The binder covered a largely helical surface of a carboxymuconolactone decarboxylase family protein from Hyphomicrobiales: the C-terminal helix, its tail, and a neighbouring loop with its flanking helices. Nobody measured binding, so every structure and outcome here came from computational prediction.

Target sequence: MAIDLDRIPSTYLQDYHPEVGDSFKAMRQAIATGPLDYETCEYIVIASFAQAGFEEPLKIHVTRMLNRGTPIANVKHAVEVTLGATTPLFAVVRALRWIDEAVAENAKA

Starting nanobody (VHH), numbered sequentially along the chain: QVQLQESGGGLVQPGGSLRLSCAASGSTFDIYMMGWYRQAPGKQRELVAAITDGGFALYADSVKGRFTISRDNAKNTVYLQMNSLKPEDTAVYYCTAVLENRLRLYWGQGTQVTVSS

Computed backbone of the complex, before any changes:
């Protein structure tokens, strides 16, 4: 139920095939050197996962943002922004519910 | 910050029902999610149910179909209707809240629920 940030797919790949897994992380780090700030990049990525229906990566990235203090409403709004463009109503609502689930599963004392 | 006050616990026979209530006060931020955890003797606390300010409810598998969570946003109050109670539901039930501004649980003091013949 709760997201284990130490057992995410990229970590599996680093353990299984380090050359590929390390290269994937290096590529992600290189992308982060661009002109958009961290939150802007993450809103784009979360909205893309919502459109594609990728529950696990959406919840991983949402949990990271919330742990950094990003308001829950902002993360939900990033998903909503794509409604009517490329993300249909059902996928937006599905992702909003996944965000609620991530909060319930990962909130800590 | 936020204070959570539970009520409605008690002793009930197997198959019986109880309704827990929890009122929140003292918060300077909107309360996004309210819910219930429980802790049985010798066990870790576990999520029982949670509900968002928009009415989306989540349940532990062990209580689905028997428990219903609901919320009155105007009163900042969450309710847990517990039906078909079993001895394994015996626990201290804690009200919880998650505020809009951060991923953190706030806890009430707990109310004892005992299901015994």
């Amino acid at each position: 139920m709760a997201i284990d940030l130490d057992r995410i797919p990229s970590t599996y790949l680093q353990d299984y095939h380090p050359e590929v897994g390390d290269s994937f992380k290096a590529m992600r780090q290189a992308i982060a050197t661009g002109p958009l700030d961290y939150e802007t990049c993450e809103y784009i990525v979360i909205a893309s996962f919502a459109q594609a229906g990728f529950e696990e990566p959406l919840k991983i990235h949402v949990t990271r943002m919330l742990n950094r203090g990003t308001p829950i409403a902002n993360v939900k709004h990033a998903v909503e922004v794509t409604l009517g463009a490329t993300t249909p109503l059902f996928a937006v609502v599905r992702a909003l519910r996944w965000i609620d689930e991530a909060v319930a599963e990962n909130a800590k004392a | 910050q936020v204070q959570l006050q539970e009520s409605g616990g008690g002793l009930v026979q197997p198959g019986g029902s109880l309704r827990l209530s929890c009122a929140a006060s003292g918060s300077t931020f909107d309360i996004y999610m309210m819910g219930w955890y429980r802790q049985a003797p010798g066990k870790q606390r576990e999520l029982v149910a949670a509900i968002t300010d928009g009415g989306f409810a989540l349940y532990a598998d062990s209580v689905k179909g028997r428990f219903t969570i609901s919320r009155d946003n105007a009163k900042n109050t969450v309710y847990l209707q517990m039906n078909s109670l079993k001895p394994e539901d015996t626990a201290v039930y804690y009200c919880t809240a998650v505020l809009e501004n951060r991923l953190r649980l706030y806890w009430g003091q707990g109310t004892q629920v005992t299901v015994s013949s």

Initially, binder Tyr32 and Met33 in CDR1 lay around target Asp100 and Val103. CDR2 met target Arg97, Asp100 and Glu101, while CDR3 stretched from target Leu66, Ile72 and Ala73 to the tail.

## Variant 1

Predicted binding after Leu58Ile + Leu103Ser was stronger than at the start. In CDR2, Ile58 kept the leucine's contact with target Glu101 and added target Asp100. In CDR3, Leu103 had rested against target Leu66, Val103, Asn106 and Ala107; the small, polar serine instead hydrogen-bonded to the Leu66 backbone and touched Leu66 and Gly69.

Binder Tyr37 gained hydrogen bonds to the target backbone, while binder Glu100 and Leu105 lost theirs. Neither mutation could be credited alone, and the variant became the working design.

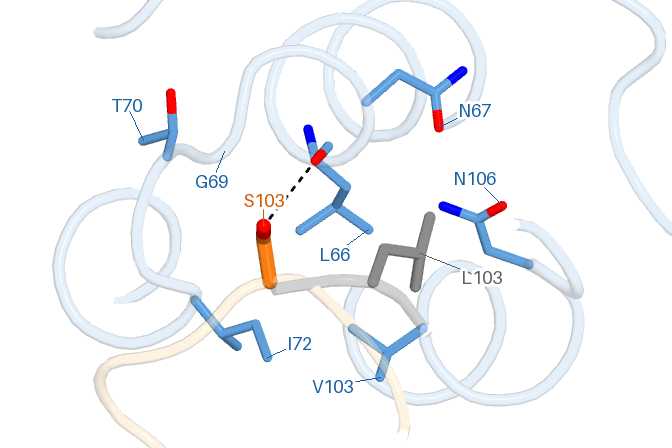
Leu103Ser near target Leu66, Gly69 and Val103, with the old side chain gray, the new one orange and target residues blue. Dashes in these pictures mark polar contacts in a single prediction; a bond that most other predictions lack is treated as absent in the text.

## Variant 2

Owing to Tyr32Gln + Arg102Ile + Leu105Asp, the modelled complex weakened sharply, and the binder could not be placed reliably. Binder Tyr32 had contacted target Ile72, Lys76 and Val103 and hydrogen-bonded to Asp100, whereas the two CDR3 residues only grazed the target. Losing the tyrosine was a plausible cause, though not isolated here.

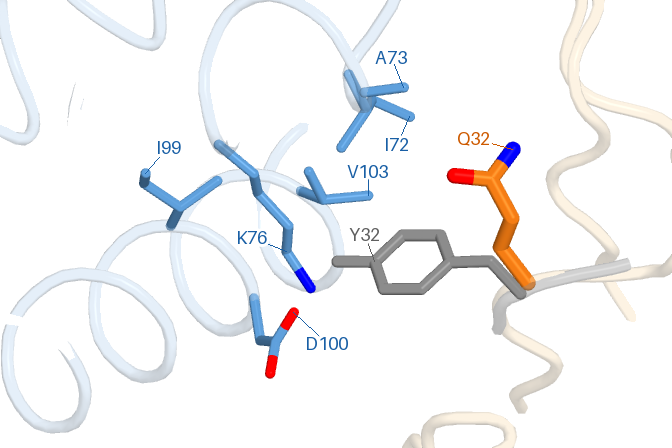
Tyr32Gln, overlaid on the earlier pose, near target Ile72, Lys76 and Asp100.

## Variant 3

The Ile58Tyr variant looked like a far worse binder than the working design in the prediction. Isoleucine had fitted against target Asp100 and Glu101; with tyrosine, no dependable arrangement emerged. The ring may have been too bulky to sit against the helix.

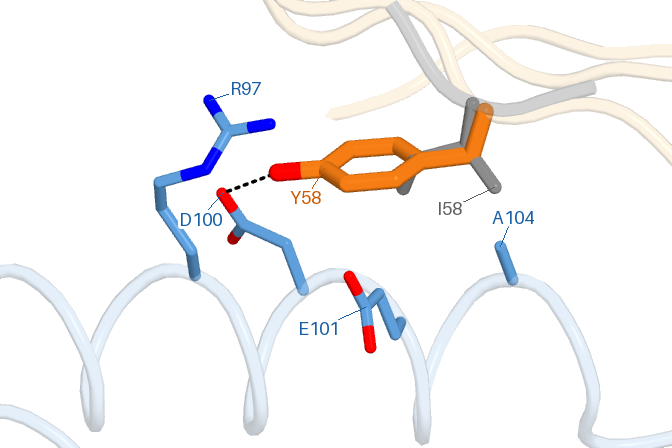
Ile58Tyr beside target Asp100, Glu101 and Ala104.

## Variant 4

The computed verdict on Glu100Leu was beneficial. This CDR3 glutamate had only brushed target Ala73, but leucine packed against Ile72 and Ala73 and formed backbone-to-backbone hydrogen bonds with both. A nonpolar side chain probably suited this hydrophobic spot and let the main chains pair. Binder Tyr37 also gained a bond to the target Glu105 backbone, while binder Tyr32 lost its packing on target Lys76. The mutation was kept.

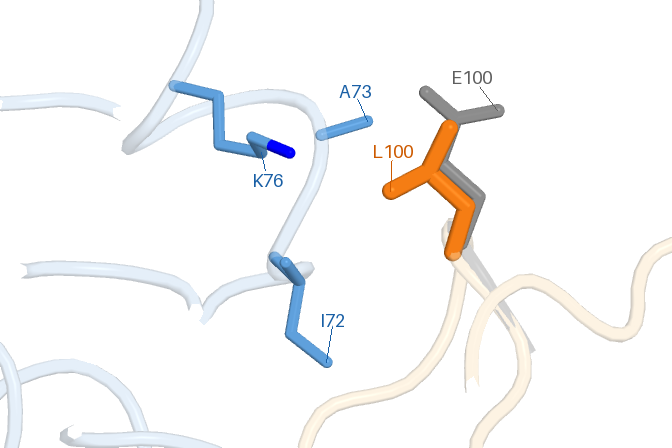
Glu100Leu beside target Ile72, Ala73 and Lys76.

## Variant 5

For Met33Tyr + Ile58Ala + Ser103Arg, predicted affinity fell steeply relative to the working design. Binder Met33 had covered target Asp100, Val103 and Ala104, binder Ile58 had met the same helix, and binder Ser103 had bonded to the target Leu66 backbone. With all three replaced and no trustworthy placement, the damage could not be apportioned.

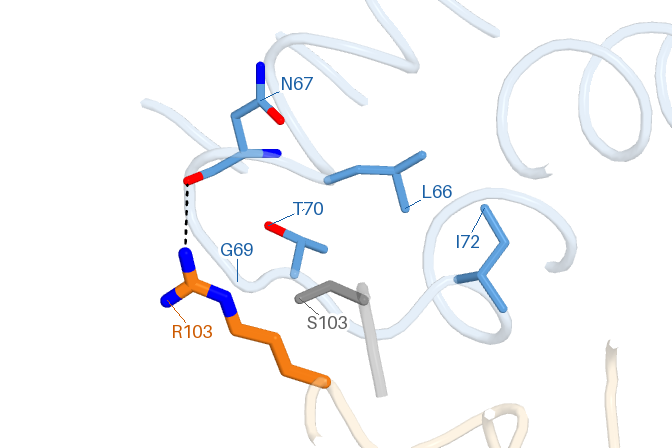
Ser103Arg near target Leu66, Asn67 and Gly69.

## Variant 6

Expected binding after Asn101Met + Leu105Met was about the same. In CDR3, position 101 traded a faint contact with target Pro71 for packing against Ala73, while position 105 still only skimmed the target's C-terminal end. The added contact brought no evident benefit, and neither mutation was kept.

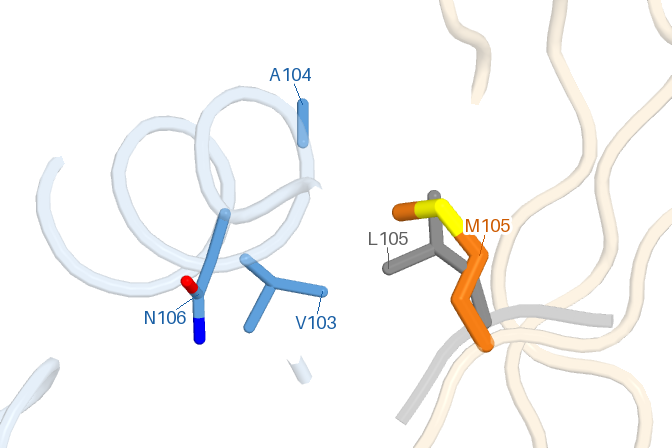
Leu105Met near target Val103, Ala104 and Asn106.

## Variant 7

Owing to Arg102Trp, the predicted complex weakened. The CDR3 arginine had shared a main-chain hydrogen bond with target Ile72, which tryptophan scarcely reached. Binder Tyr37 and Arg104 also lost contacts, although binder Leu105 gained one with target Ala107. The large ring may have shifted the loop out of its backbone pairing.

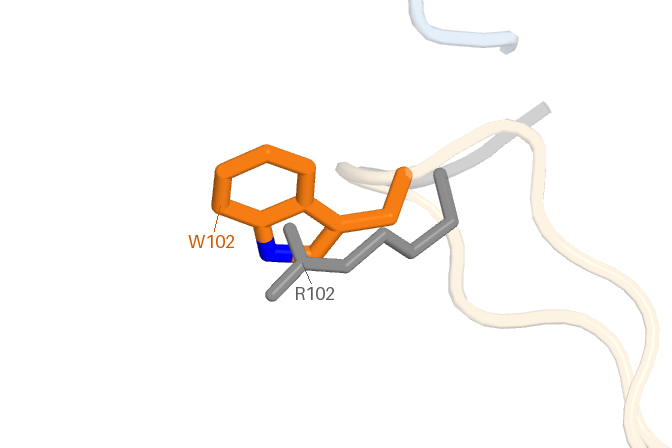
Arg102Trp, with no target residue near enough to be drawn.

## Variant 8

In the model, the Phe56Trp variant looked like a better binder than the working design. The CDR2 phenylalanine had touched target Arg97 and Asp100; tryptophan retained only Arg97, and binder Thr52 also loosened from target Asp100. These losses did not explain the gain, though a broader, electron-rich ring may suit arginine better. Trp56 was carried forward.

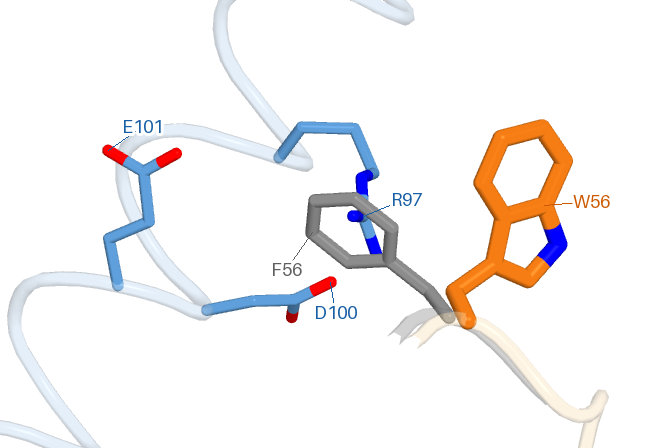
Phe56Trp beside target Arg97, Asp100 and Glu101.

## Variant 9

The computed verdict on Ile58Val + Leu99Phe was strongly detrimental. Binder Val58 kept target Glu101 but exchanged Asp100 for Ala104, and CDR3 position 99 remained marginal to target Ile72. Despite gains elsewhere, binder Leu100 lost its packing on that isoleucine and binder Arg102 its backbone bond to it. A loosened CDR3 may explain the result, but either mutation could have been responsible.

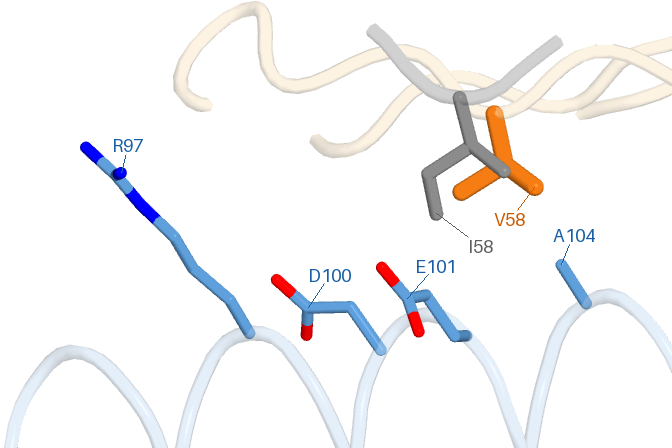
Ile58Val near target Asp100, Glu101 and Ala104.

## Variant 10

For Tyr32Glu, modelled affinity dropped far below that of the working design. Tyrosine had lain against target Ile72 and Asp100 and hydrogen-bonded to the latter; glutamate yielded no credible complex. It removed both ring and hydroxyl, and its negative charge probably repelled the aspartate.

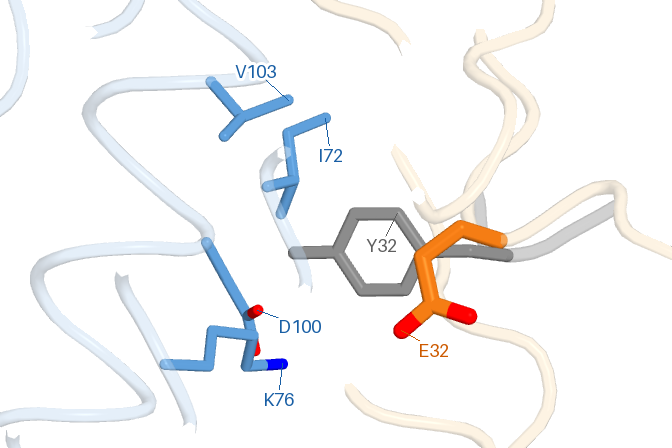
Tyr32Glu, overlaid on the earlier pose, near target Ile72, Lys76 and Asp100.

## Variant 11

Predicted binding after Trp56Arg was much weaker, and the binder's position became uncertain. The ring that had rested on target Arg97 gave way to a positive side chain, so repulsion probably compounded the loss of aromatic packing.

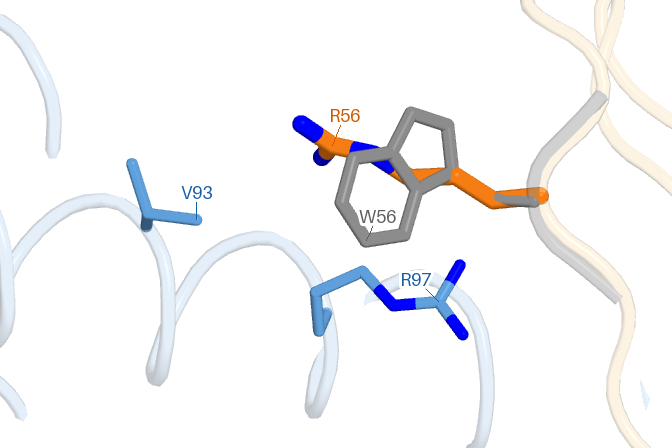
Trp56Arg, overlaid on the earlier pose, near target Val93 and Arg97.

## Variant 12

Owing to Leu100Phe, the modelled complex weakened. Phenylalanine preserved the backbone bonds to target Ile72 and Ala73 but lost leucine's packing against them, and new contacts from binder Thr52 and Val98 did not compensate. Shape seemed to matter here as well as hydrophobicity.

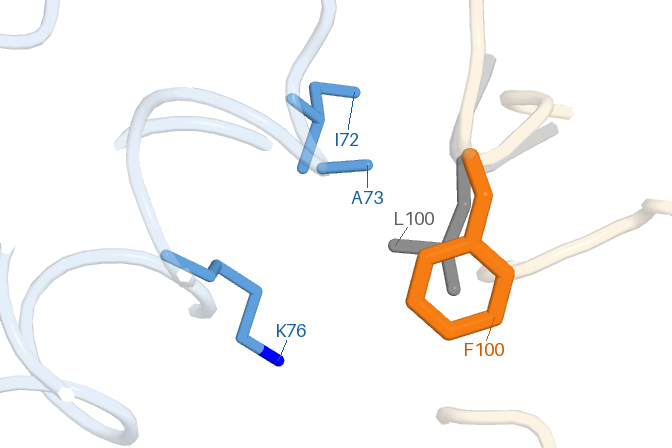
Leu100Phe beside target Ile72, Ala73 and Lys76.

## Variant 13

The Thr52Lys + Leu100Gly + Leu105Asn variant was predicted to bind far worse than the working design, and it found no convincing orientation. Binder Thr52 and Leu105 had made only glancing contacts. Removing the binder's Leu100 side chain from target Ile72 and Ala73 was therefore a reasonable suspect, though the other mutations may have contributed.

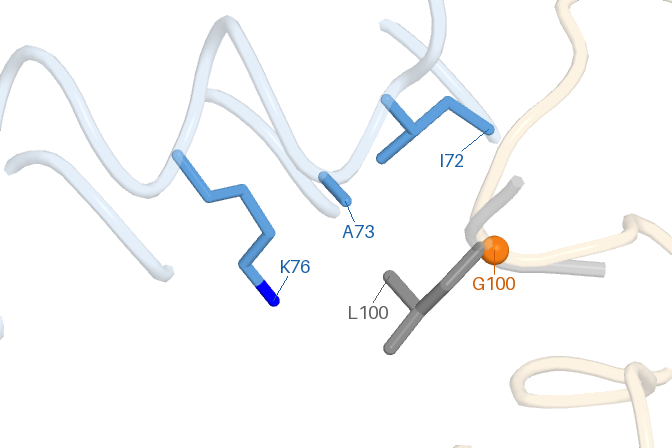
Leu100Gly, overlaid on the earlier pose, near target Ile72 and Ala73.

## Variant 14

The computed verdict on Leu99Val + Asn101Lys + Ser103Leu was severely detrimental, with no reliable structure for the complex. In CDR3, Leu99 and Asn101 had hardly met the target, while Ser103 had sat against target Leu66 and Gly69. Leucine might have crowded that spot, but the starting design had accommodated it, so the cause remained open.

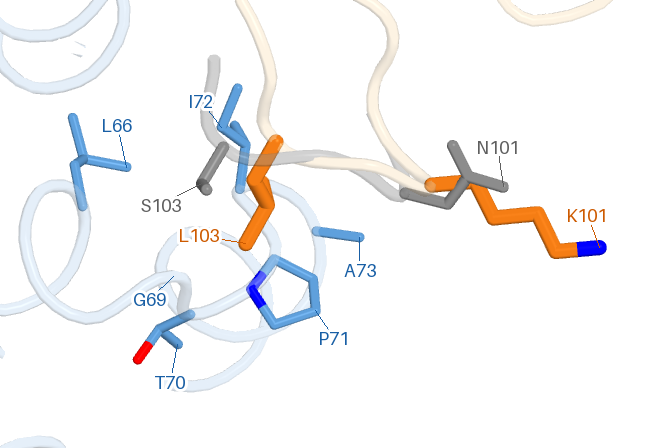
Ser103Leu + Asn101Lys, overlaid on the earlier pose, near target Leu66, Gly69 and Pro71.

## Variant 15

For Thr28Val + Arg102Lys + Arg104Leu, predicted affinity rose relative to the working design. CDR1 position 28 had no consistent target contact before or after. In CDR3, Lys102 preserved the backbone bond with target Ile72, and position 104 moved from target Ala109 to Lys108, where shedding a positive charge may have helped.

Binder Tyr32 gained a hydrogen bond to target Lys76, and binder Val98 shifted from target Val103 to Ile72. All three mutations were kept, their separate effects unknown.

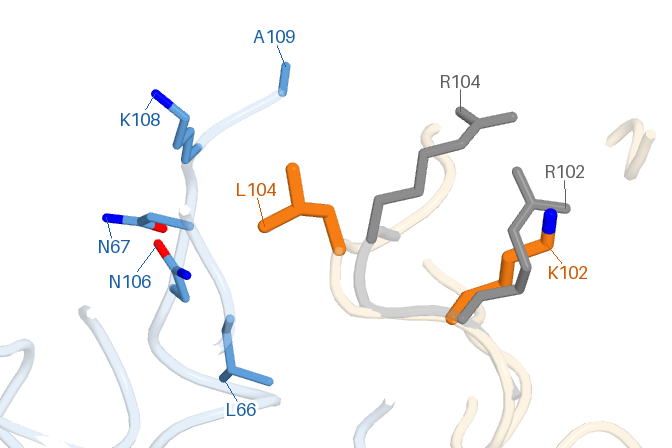
Arg104Leu + Arg102Lys, with target Leu66, Lys108 and Ala109.

## Variant 16

Expected binding after Ile58Arg + Ser103Gly was far weaker. Binder Arg58 formed salt bridges with target Glu101 and Glu105 but gave up isoleucine's packing on Asp100 and Glu101. Binder Gly103 lost serine's hydrogen bond and close fit at target Leu66. Binder Tyr37 lost contacts with target Ala104 and Glu105, and binder Tyr32 traded its bond to target Lys76 for extra packing. Complementary charges apparently could not offset the combined losses.

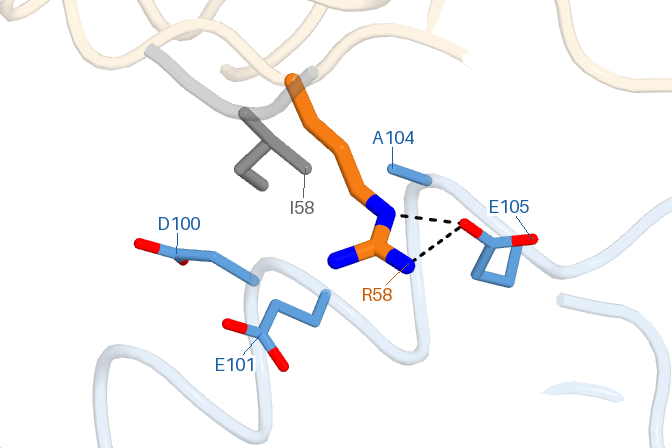
Ile58Arg near target Asp100, Glu101 and Glu105.

## The resulting design

Variant 15 was the best overall and was predicted to bind far better than the start, with a confidently modelled interface. It carried Thr28Val + Phe56Trp + Leu58Ile + Glu100Leu + Arg102Lys + Leu103Ser + Arg104Leu.

Final sequence: QVQLQESGGGLVQPGGSLRLSCAASGSVFDIYMMGWYRQAPGKQRELVAAITDGGWAIYADSVKGRFTISRDNAKNTVYLQMNSLKPEDTAVYYCTAVLLNKSLLYWGQGTQVTVSS

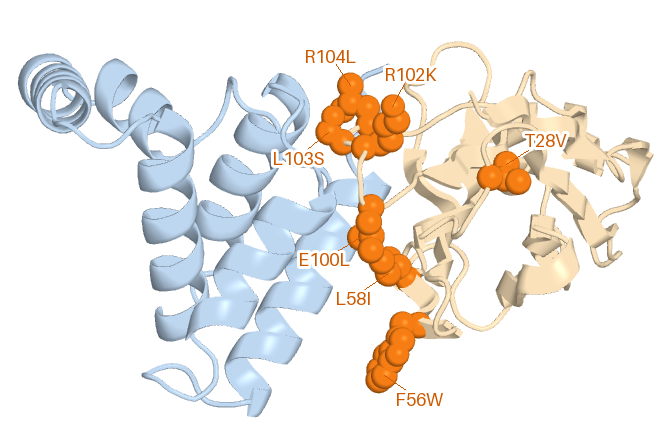
The final complex, with the target pale blue, the binder pale orange and side chains that differ from the start as orange spheres.

Along the target's C-terminal helix, the predictions favored uncharged binder side chains: Tyr32 bonding to target Asp100, a broad aromatic Trp56 against target Arg97, and a medium-sized aliphatic Ile58 beside target Asp100 and Glu101. Binder Met33 and framework Tyr37 and Leu47 also lined this helix, though none was tested alone.

In CDR3, they favored leucine at 100 against target Ile72 and Ala73, and lysine or arginine at 102 with its backbone bond intact. Binder Ser103 near target Leu66 and binder Leu104 near target Lys108 had support only from combined mutations.

They disfavored an acid at binder position 32, arginine at 56, and the aromatic replacements tried at 58, 100 and 102. Overall, they favored close packing and preserved backbone hydrogen bonds.